# Substitutions in a minibinder against a DUF2203 protein

The target was a DUF2203 domain-containing protein from Planctomycetota.

Target sequence: MVHAIDNGNDASIEPVKLFTPSAATRMLPLIRRIVVDITRLNESIEAQRDQLAGVDSIDSISDDVHYRDELTDMRASLADDELTLARCVAELTSLGVSIHHPIDGSVDFPAIMNRRPVHLCWSPGEESVSHWHEMQSESKSEPRARQKIDPTKFGVESLN

Starting binder: MKTYAERYEEGYQKSKAVVEKYYKNGSSSSSGGFSSPLTKEEWEEILKALQEFDDEIDRIQEEIEKANQ

Co-folded model of the target and the binder:
């Protein structure tokens, strides 16, 4: 089964990693820690954006040099946090895992259920990857219905 | 002689311990109360530990399959 296909030897990139519920659960010690960083950063970024929106008035800024310096520092801090968030999200992506948007700490794992693609999902506080939902169209607001995993419908793609 | 459940639990706790070694007391942070991602070496050590756990699970599954033939 294991070949040196994705060994960095000029081999073409093969299929996206697919998870079983147990494989996804084994990742949770790492995923939990990354998600804590992501959620803390996202909360800080939202707070900083709200501050900037409230003080981003044009005329009062020009009248006070110390106020302009403070505003510049706030923008630099926000940019640093946004870059750090992007790096944390990239860590998840390198594992084949995606963060939910809007960010609420939940993550998705690509999987196959009865020959069709779905996402396994996990939310902070859950002991295992125990739910799944349908694939979402990008950026559309249709709510995904989380459903409890039935193990008999998963876990066939890599074990056979 | 360890059971399959004991081997799973040991592998899980071993991989978890490697993660906690580098995330102990949260993460290092330079601003805003958030943590920076780990160094490349730290990240790779974690991934290696997770891979070792996956390899052990594969061995357990192979043993079960052979016992059921």
């Amino acid at each position: 089964m294991v070949h040196a296909i994705d060994n960095g030897n000029d081999a073409s990139i093969e299929p996206v990693k697919l998870f079983t519920p147990s494989a996804a659960t084994r990742m949770l010690p790492l995923i939990r820690r990354i998600v804590v960083d992501i959620t803390r950063l996202n909360e800080s970024i939202e707070a900083q954006r709200d501050q900037l929106a409230g003080v981003d008035s044009i005329d009062s800024i020009s009248d006070d040099v110390h106020y302009r310096d403070e505003l510049t520092d706030m923008r630099a801090s926000l940019a640093d946090d946004e870059l750090t968030l992007a790096r944390c999200v990239a860590e998840l992506t390198s594992l084949g895992v995606s963060i939910h948007h809007p960010i609420d700490g939940s993550v998705d794992f690509p999987a196959i259920m009865n020959r069709r693609p779905v996402h396994l999902c996990w939310s902070p506080g859950e002991e295992s990857v125990s739910h799944w939902h349908e694939m979402q169209s990008e950026s559309k607001s249709e709510p995904r219905a989380r459903q409890k995993i039935d193990p008999t419908k998963f876990g066939v793609e890599s074990l056979n | 002689m360890k059971t399959y459940a004991e081997r799973y639990e040991e592998g899980y706790q071993k991989s978890k311990a490697v993660v906690e070694k580098y995330y102990k007391n949260g993460s290092s942070s330079s601003s805003g109360g958030f943590s920076s991602p780990l160094t490349k070496e730290e990240w790779e050590e974690i991934l290696k530990a997770l891979q070792e756990f996956d390899d052990e699970i594969d061995r357990i599954q192979e043993e079960i399959e052979k016992a059921n033939q």

All structures and binding effects here came from computation, and none was measured.

## Design 1: W43M

With W43M, the binder may well have bound less avidly than the parent. Trp43, on the binder's second helix, had rested against the target's Leu30, Ile34, Glu91 and Leu95. The variant could not be placed with confidence. Methionine is hydrophobic too, but probably too slender to span that patch as an indole does.

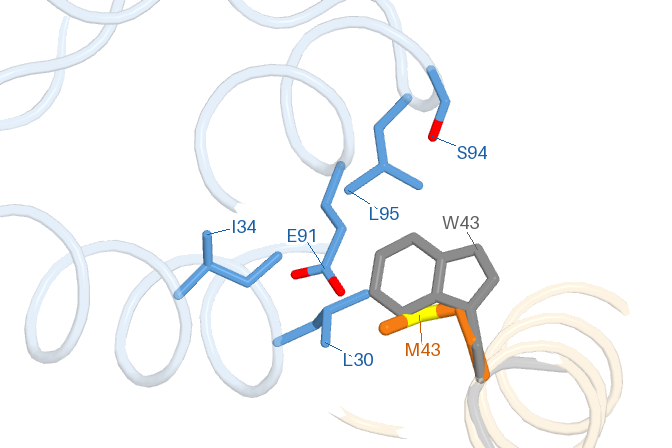
W43M near the target's Leu30, Ile34, Glu91 and Leu95, with the old side chain gray, the new one orange and target residues blue. These views use one predicted model apiece and draw its polar contacts as dashes; the text goes by what most predictions agree on, which may be fewer bonds.

## Design 2: K16D

K16D gave what was likely a poorer binder than the parent. Lys16, on the first helix, had leaned on the target's Pro29, and no reliable pose emerged with aspartate. A short carboxylate presumably could not replace the methylenes that lysine offers a proline ring.

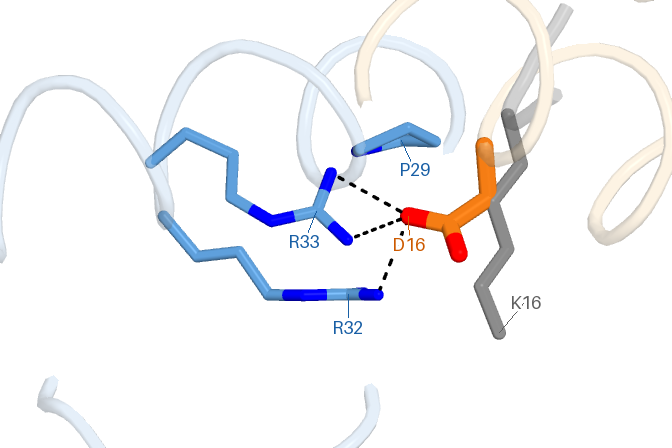
K16D beside the target's Pro29, Arg32 and Arg33.

## Design 3: I46A

Where I46A was made, predicted affinity slipped. Ile46 had reached from the second helix to the target's Leu30. The alanine variant's placement was uncertain, but cutting back to a methyl group plausibly left a gap beside that leucine.

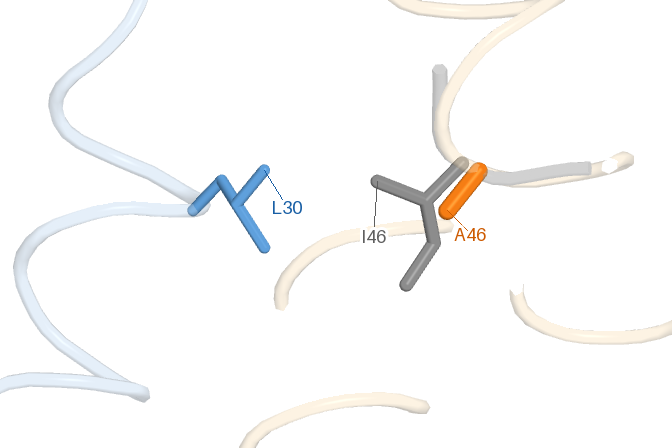
I46A next to the target's Leu30.

## Design 4: K16D/F53M

Introducing K16D/F53M decreased the computed affinity, and no dependable complex resulted. In the parent, Lys16 met the target's Pro29, while Phe53 on the second helix lay against the target's Arg26. K16D had already hurt alone, so this said little about methionine.

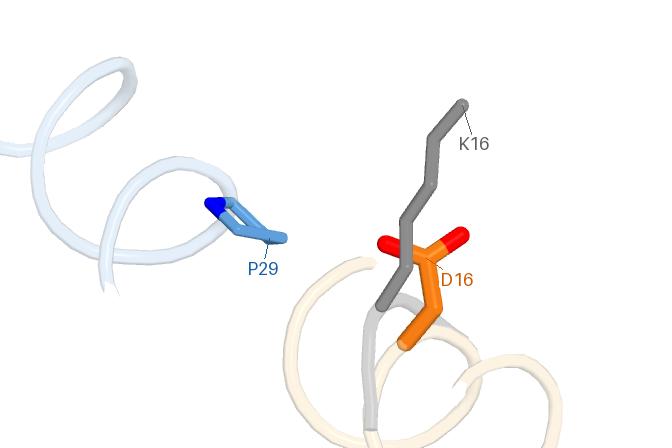
The K16D half of the pair, with the target's Pro29.

## Design 5: G11A/K16D

For G11A/K16D, the predicted binding verdict was unfavorable. Gly11, in the first helix, had no lasting contact with the target. Alanine generally stabilizes a helix relative to glycine, but any such benefit did not offset the aspartate facing the target's Pro29, and the pose was again unresolved.

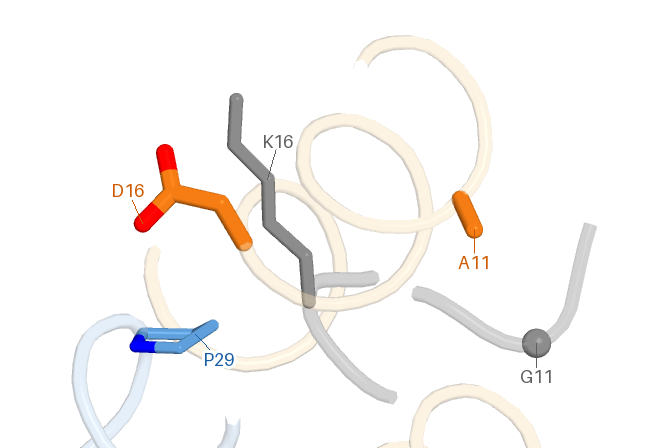
G11A and K16D, shown with the target's Pro29.

## Design 6: V19T

With V19T, the binder was expected to hold the target less tightly. Val19, in the first helix, had nestled against the target's Pro29 and Leu30. Threonine has nearly the same shape, yet gave no trustworthy pose, suggesting that a hydroxyl was unwelcome on this nonpolar surface.

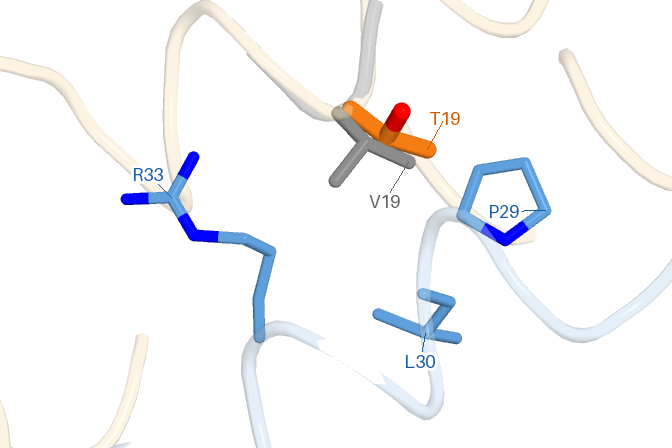
V19T near the target's Pro29, Leu30 and Arg33.

## Design 7: Y23E

Y23E made for a weaker predicted binder. Tyr23, late in the first helix, had lain against the target's Arg33 and shared a backbone hydrogen bond with it. Glutamate could in principle pair with arginine, but no convincing arrangement appeared. The ring may have mattered more than an opposite charge.

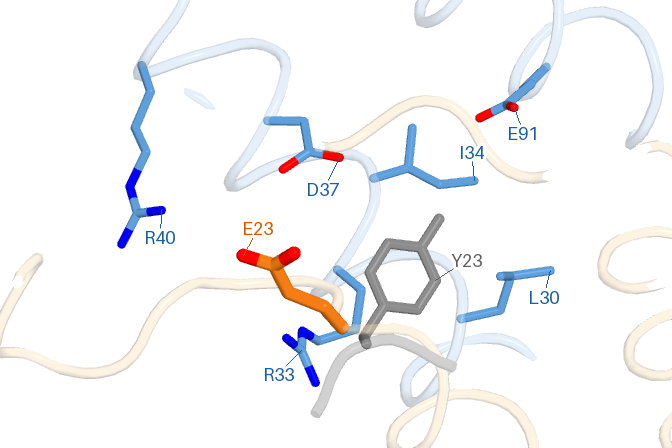
Y23E with nearby target residues, including Leu30, Arg33 and Asp37.

## Design 8: G32D

Modelled affinity fell with G32D, and the binder's position became uncertain. Gly32, in the loop between the helices, had no persistent target contact to lose. Aspartate may have restricted the backbone or been repelled by the target's nearby Asp37 and Asp81.

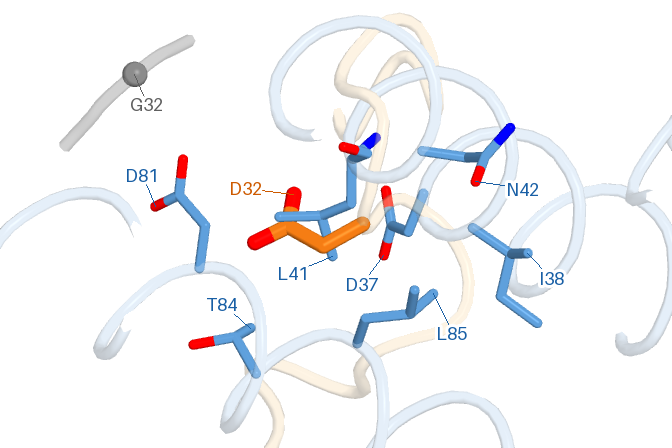
G32D near the target's Asp37, Leu41, Asp81 and Thr84.

## Design 9: I46A/F53M

Introducing I46A/F53M lowered the predicted affinity. The pair altered the binder's contacts with the target's Leu30 and Arg26, respectively, and yielded no credible pose. I46A had been harmful alone and could have accounted for the result.

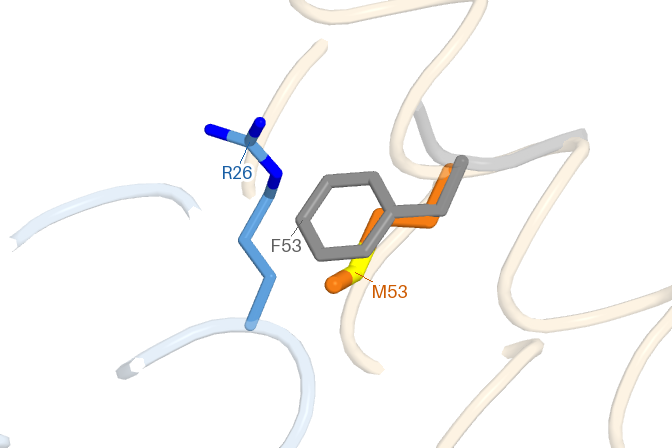
The F53M half of the pair, beside the target's Arg26.

## Design 10: F53L

The computed verdict on F53L was unfavorable. Phe53 had rested on the target's Arg26, whereas the leucine variant found no well-defined placement. Leucine kept the hydrophobic character, but its shorter, branched shape perhaps fitted poorly along the arginine.

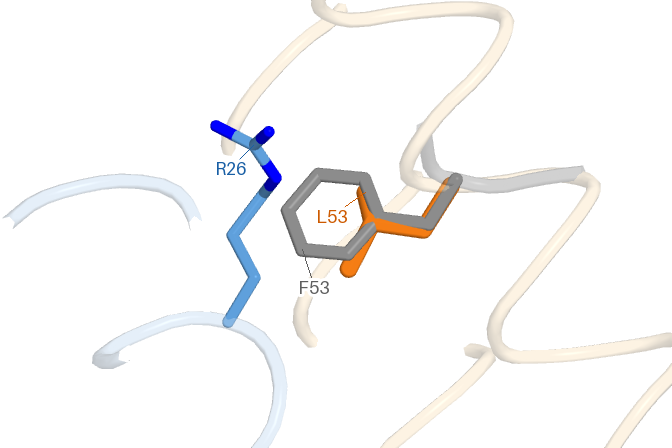
F53L beside the target's Arg26.

## Design 11: W43L

With W43L, the binder probably gripped the target less well, and its modelled pose was unreliable. Like methionine, leucine is much smaller than tryptophan. Together the two results suggested that covering the target's Leu30, Ile34, Glu91 and Leu95 took a broad side chain.

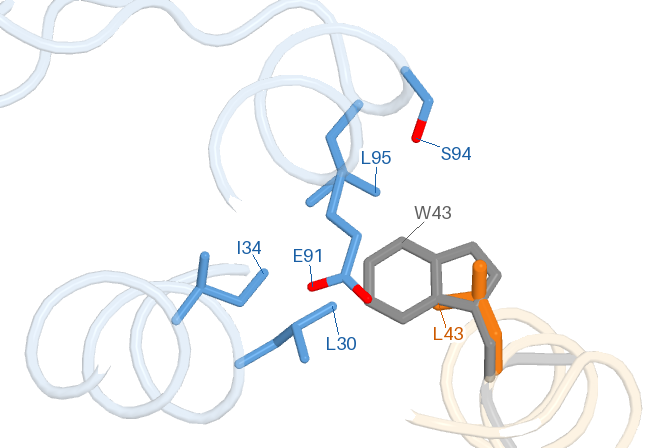
W43L facing the target's Leu30, Ile34, Glu91 and Leu95.

## Design 12: L38M

L38M produced a poorer binder in the prediction, with no settled pose. Leu38, in the loop, had not consistently touched the target, so the contacts did not explain the loss.

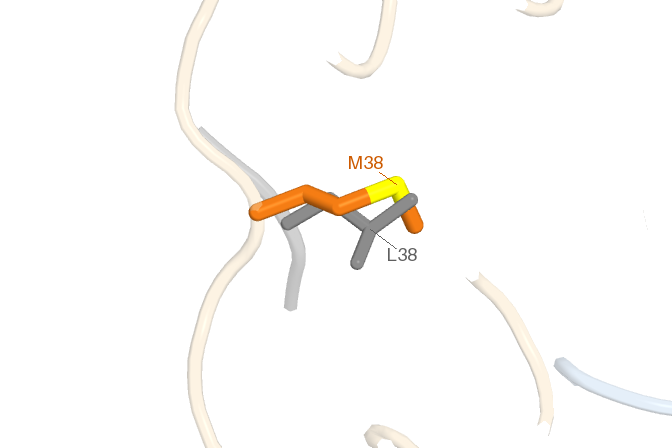
L38M, with no target residue close enough to draw.

## Design 13: Y23Q

Where Y23Q was made, expected affinity dropped and the docking was doubtful. Glutamine, like glutamate, removed the ring that had lain against the target's Arg33. Since the neutral and charged replacements both fared worse, loss of that flat surface was the simplest explanation.

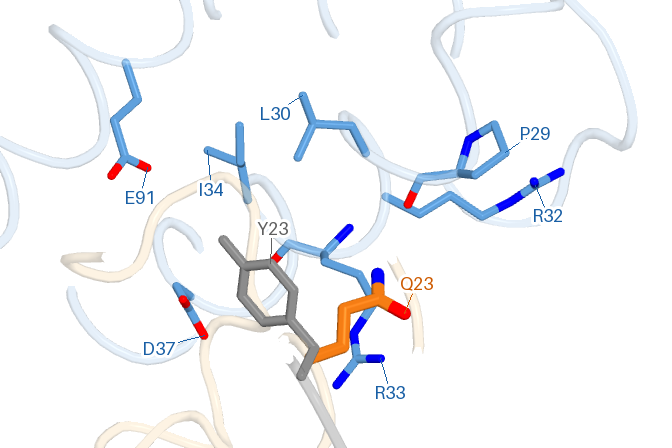
Y23Q among target residues including Pro29, Leu30 and Arg33.

## Design 14: S35G/I57S

Introducing S35G/I57S greatly increased the predicted affinity. In the loop, Ser35 had only grazed the target's Thr84, while Gly35 brushed Leu41, Thr84 and Cys88. On the second helix, Ile57 had simply rested against the target's Arg26. Ser57 kept that contact and added a hydrogen bond.

A hydroxyl suits arginine's polar end, and glycine may have let the loop settle closer to the target. Neither substitution was tried alone, so the credit could not be divided. This design became the parent.

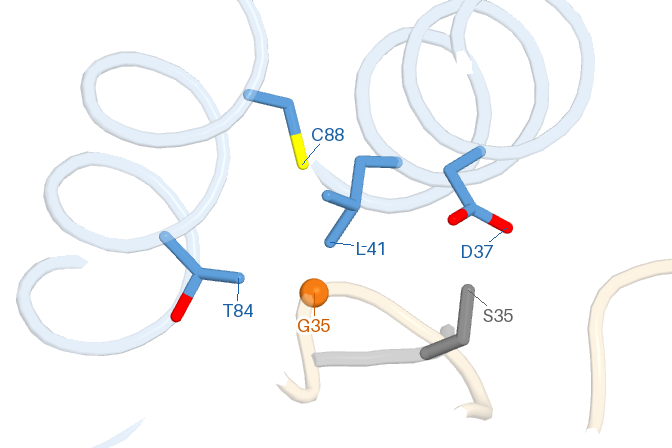
The S35G half of the pair, near the target's Asp37, Leu41, Thr84 and Cys88.

## Design 15: S31G

For S31G, the modelled verdict was favorable relative to the new parent. Neither serine nor glycine at this loop position made a steady target contact, so the interface offered no direct explanation. Glycine may have allowed a more comfortable backbone turn. S31G was carried forward alongside S35G/I57S.

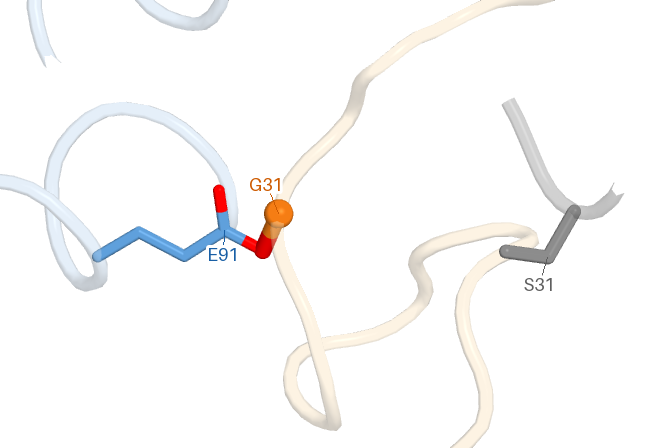
S31G near the target's Glu91.

## Design 16: S30R/E44A

With S30R/E44A, the binder was predicted to bind about as well as the parent, although its pose shifted. Ser30 in the loop had lightly touched the target's Glu91, but Arg30 found no regular partner despite its complementary charge. Position 44, on the second helix, had no stable target contact before or after. The parent was retained.

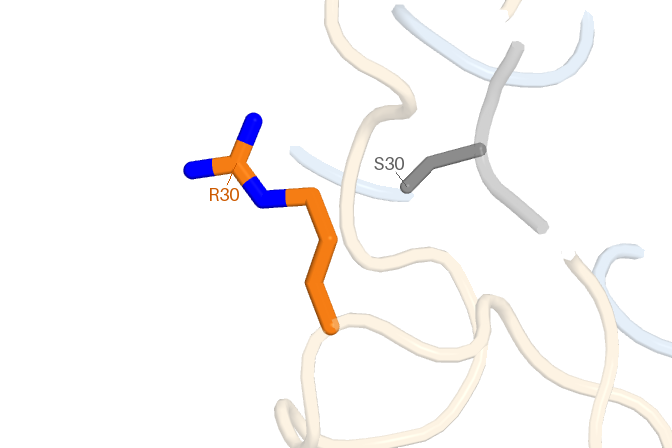
S30R, with no target residue within drawing range.

## Design 17: S28K/F53M

S28K/F53M gave what was likely a better binder than the parent. Ser28 in the loop had skimmed the target's Asp37, while Lys28 made no sustained contact. Met53 lay against the target's Arg26, as phenylalanine had. Elsewhere, the binder's Tyr12 gained contact with Arg26, and its Ser30 settled against Ile34 and hydrogen-bonded to Asp37.

The gain may have come from these indirect adjustments, though neither substitution was isolated. Methionine's flexible chain seemed compatible with Arg26 here, and its earlier appearances had both been alongside substitutions that hurt on their own. Both changes were kept.

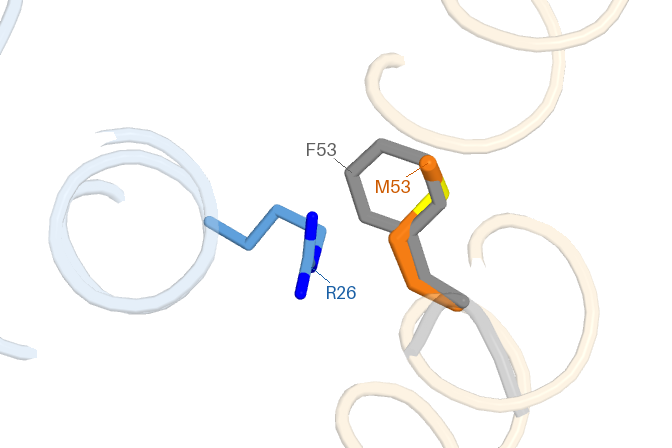
The F53M half of the pair, against the target's Arg26.

## The resulting binder

The best design overall carried S28K/S31G/S35G/F53M/I57S. It was predicted to bind far better than the start, and its interface was modelled with confidence.

Final binder: MKTYAERYEEGYQKSKAVVEKYYKNGSKSSGGGFGSPLTKEEWEEILKALQEMDDESDRIQEEIEKANQ

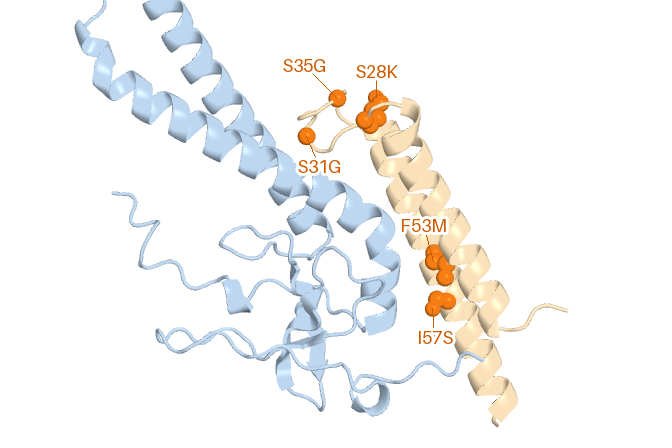
The final complex, with the target pale blue, the binder pale orange and side chains that differ from the start as orange spheres.

## What this target wants from a binder

The predictions favored nonpolar cover around the target's Pro29 and Leu30. The binder's Tyr12, Lys16 and Val19 met the proline, while Val19, Tyr23, Trp43, Ile46 and Leu50 surrounded the leucine. Position 43 did best with a large aromatic, 46 with hydrophobic bulk, 19 with a nonpolar side chain and 16 with lysine's long chain.

The target's arginines were modelled with both packing and polar partners. Arg26 lay against the binder's Tyr8, Tyr12 and Met53, hydrogen-bonded to Tyr8 and Ser57, and formed a salt bridge with Asp54. Arg33 had the binder's Tyr23 ring alongside it and a salt bridge to Glu20.

In the loop, the predictions favored glycine at 31 and 32, and at 35 when paired with Ser57. In the final model, the binder's Ser29 and Ser30 hydrogen-bonded to the target's Asp37, Gly31 made a backbone hydrogen bond to Glu91, and Phe34 rested on Asp37, Arg40 and Leu41.

The predictions argued against shrinking Trp43 or Ile46, making position 19 polar, removing the ring at 23, or placing aspartate at 16 or 32, leucine at 53 or methionine at 38. Those variants were all made in the starting binder and lacked dependable poses, so the reasons offered for them remained inferences.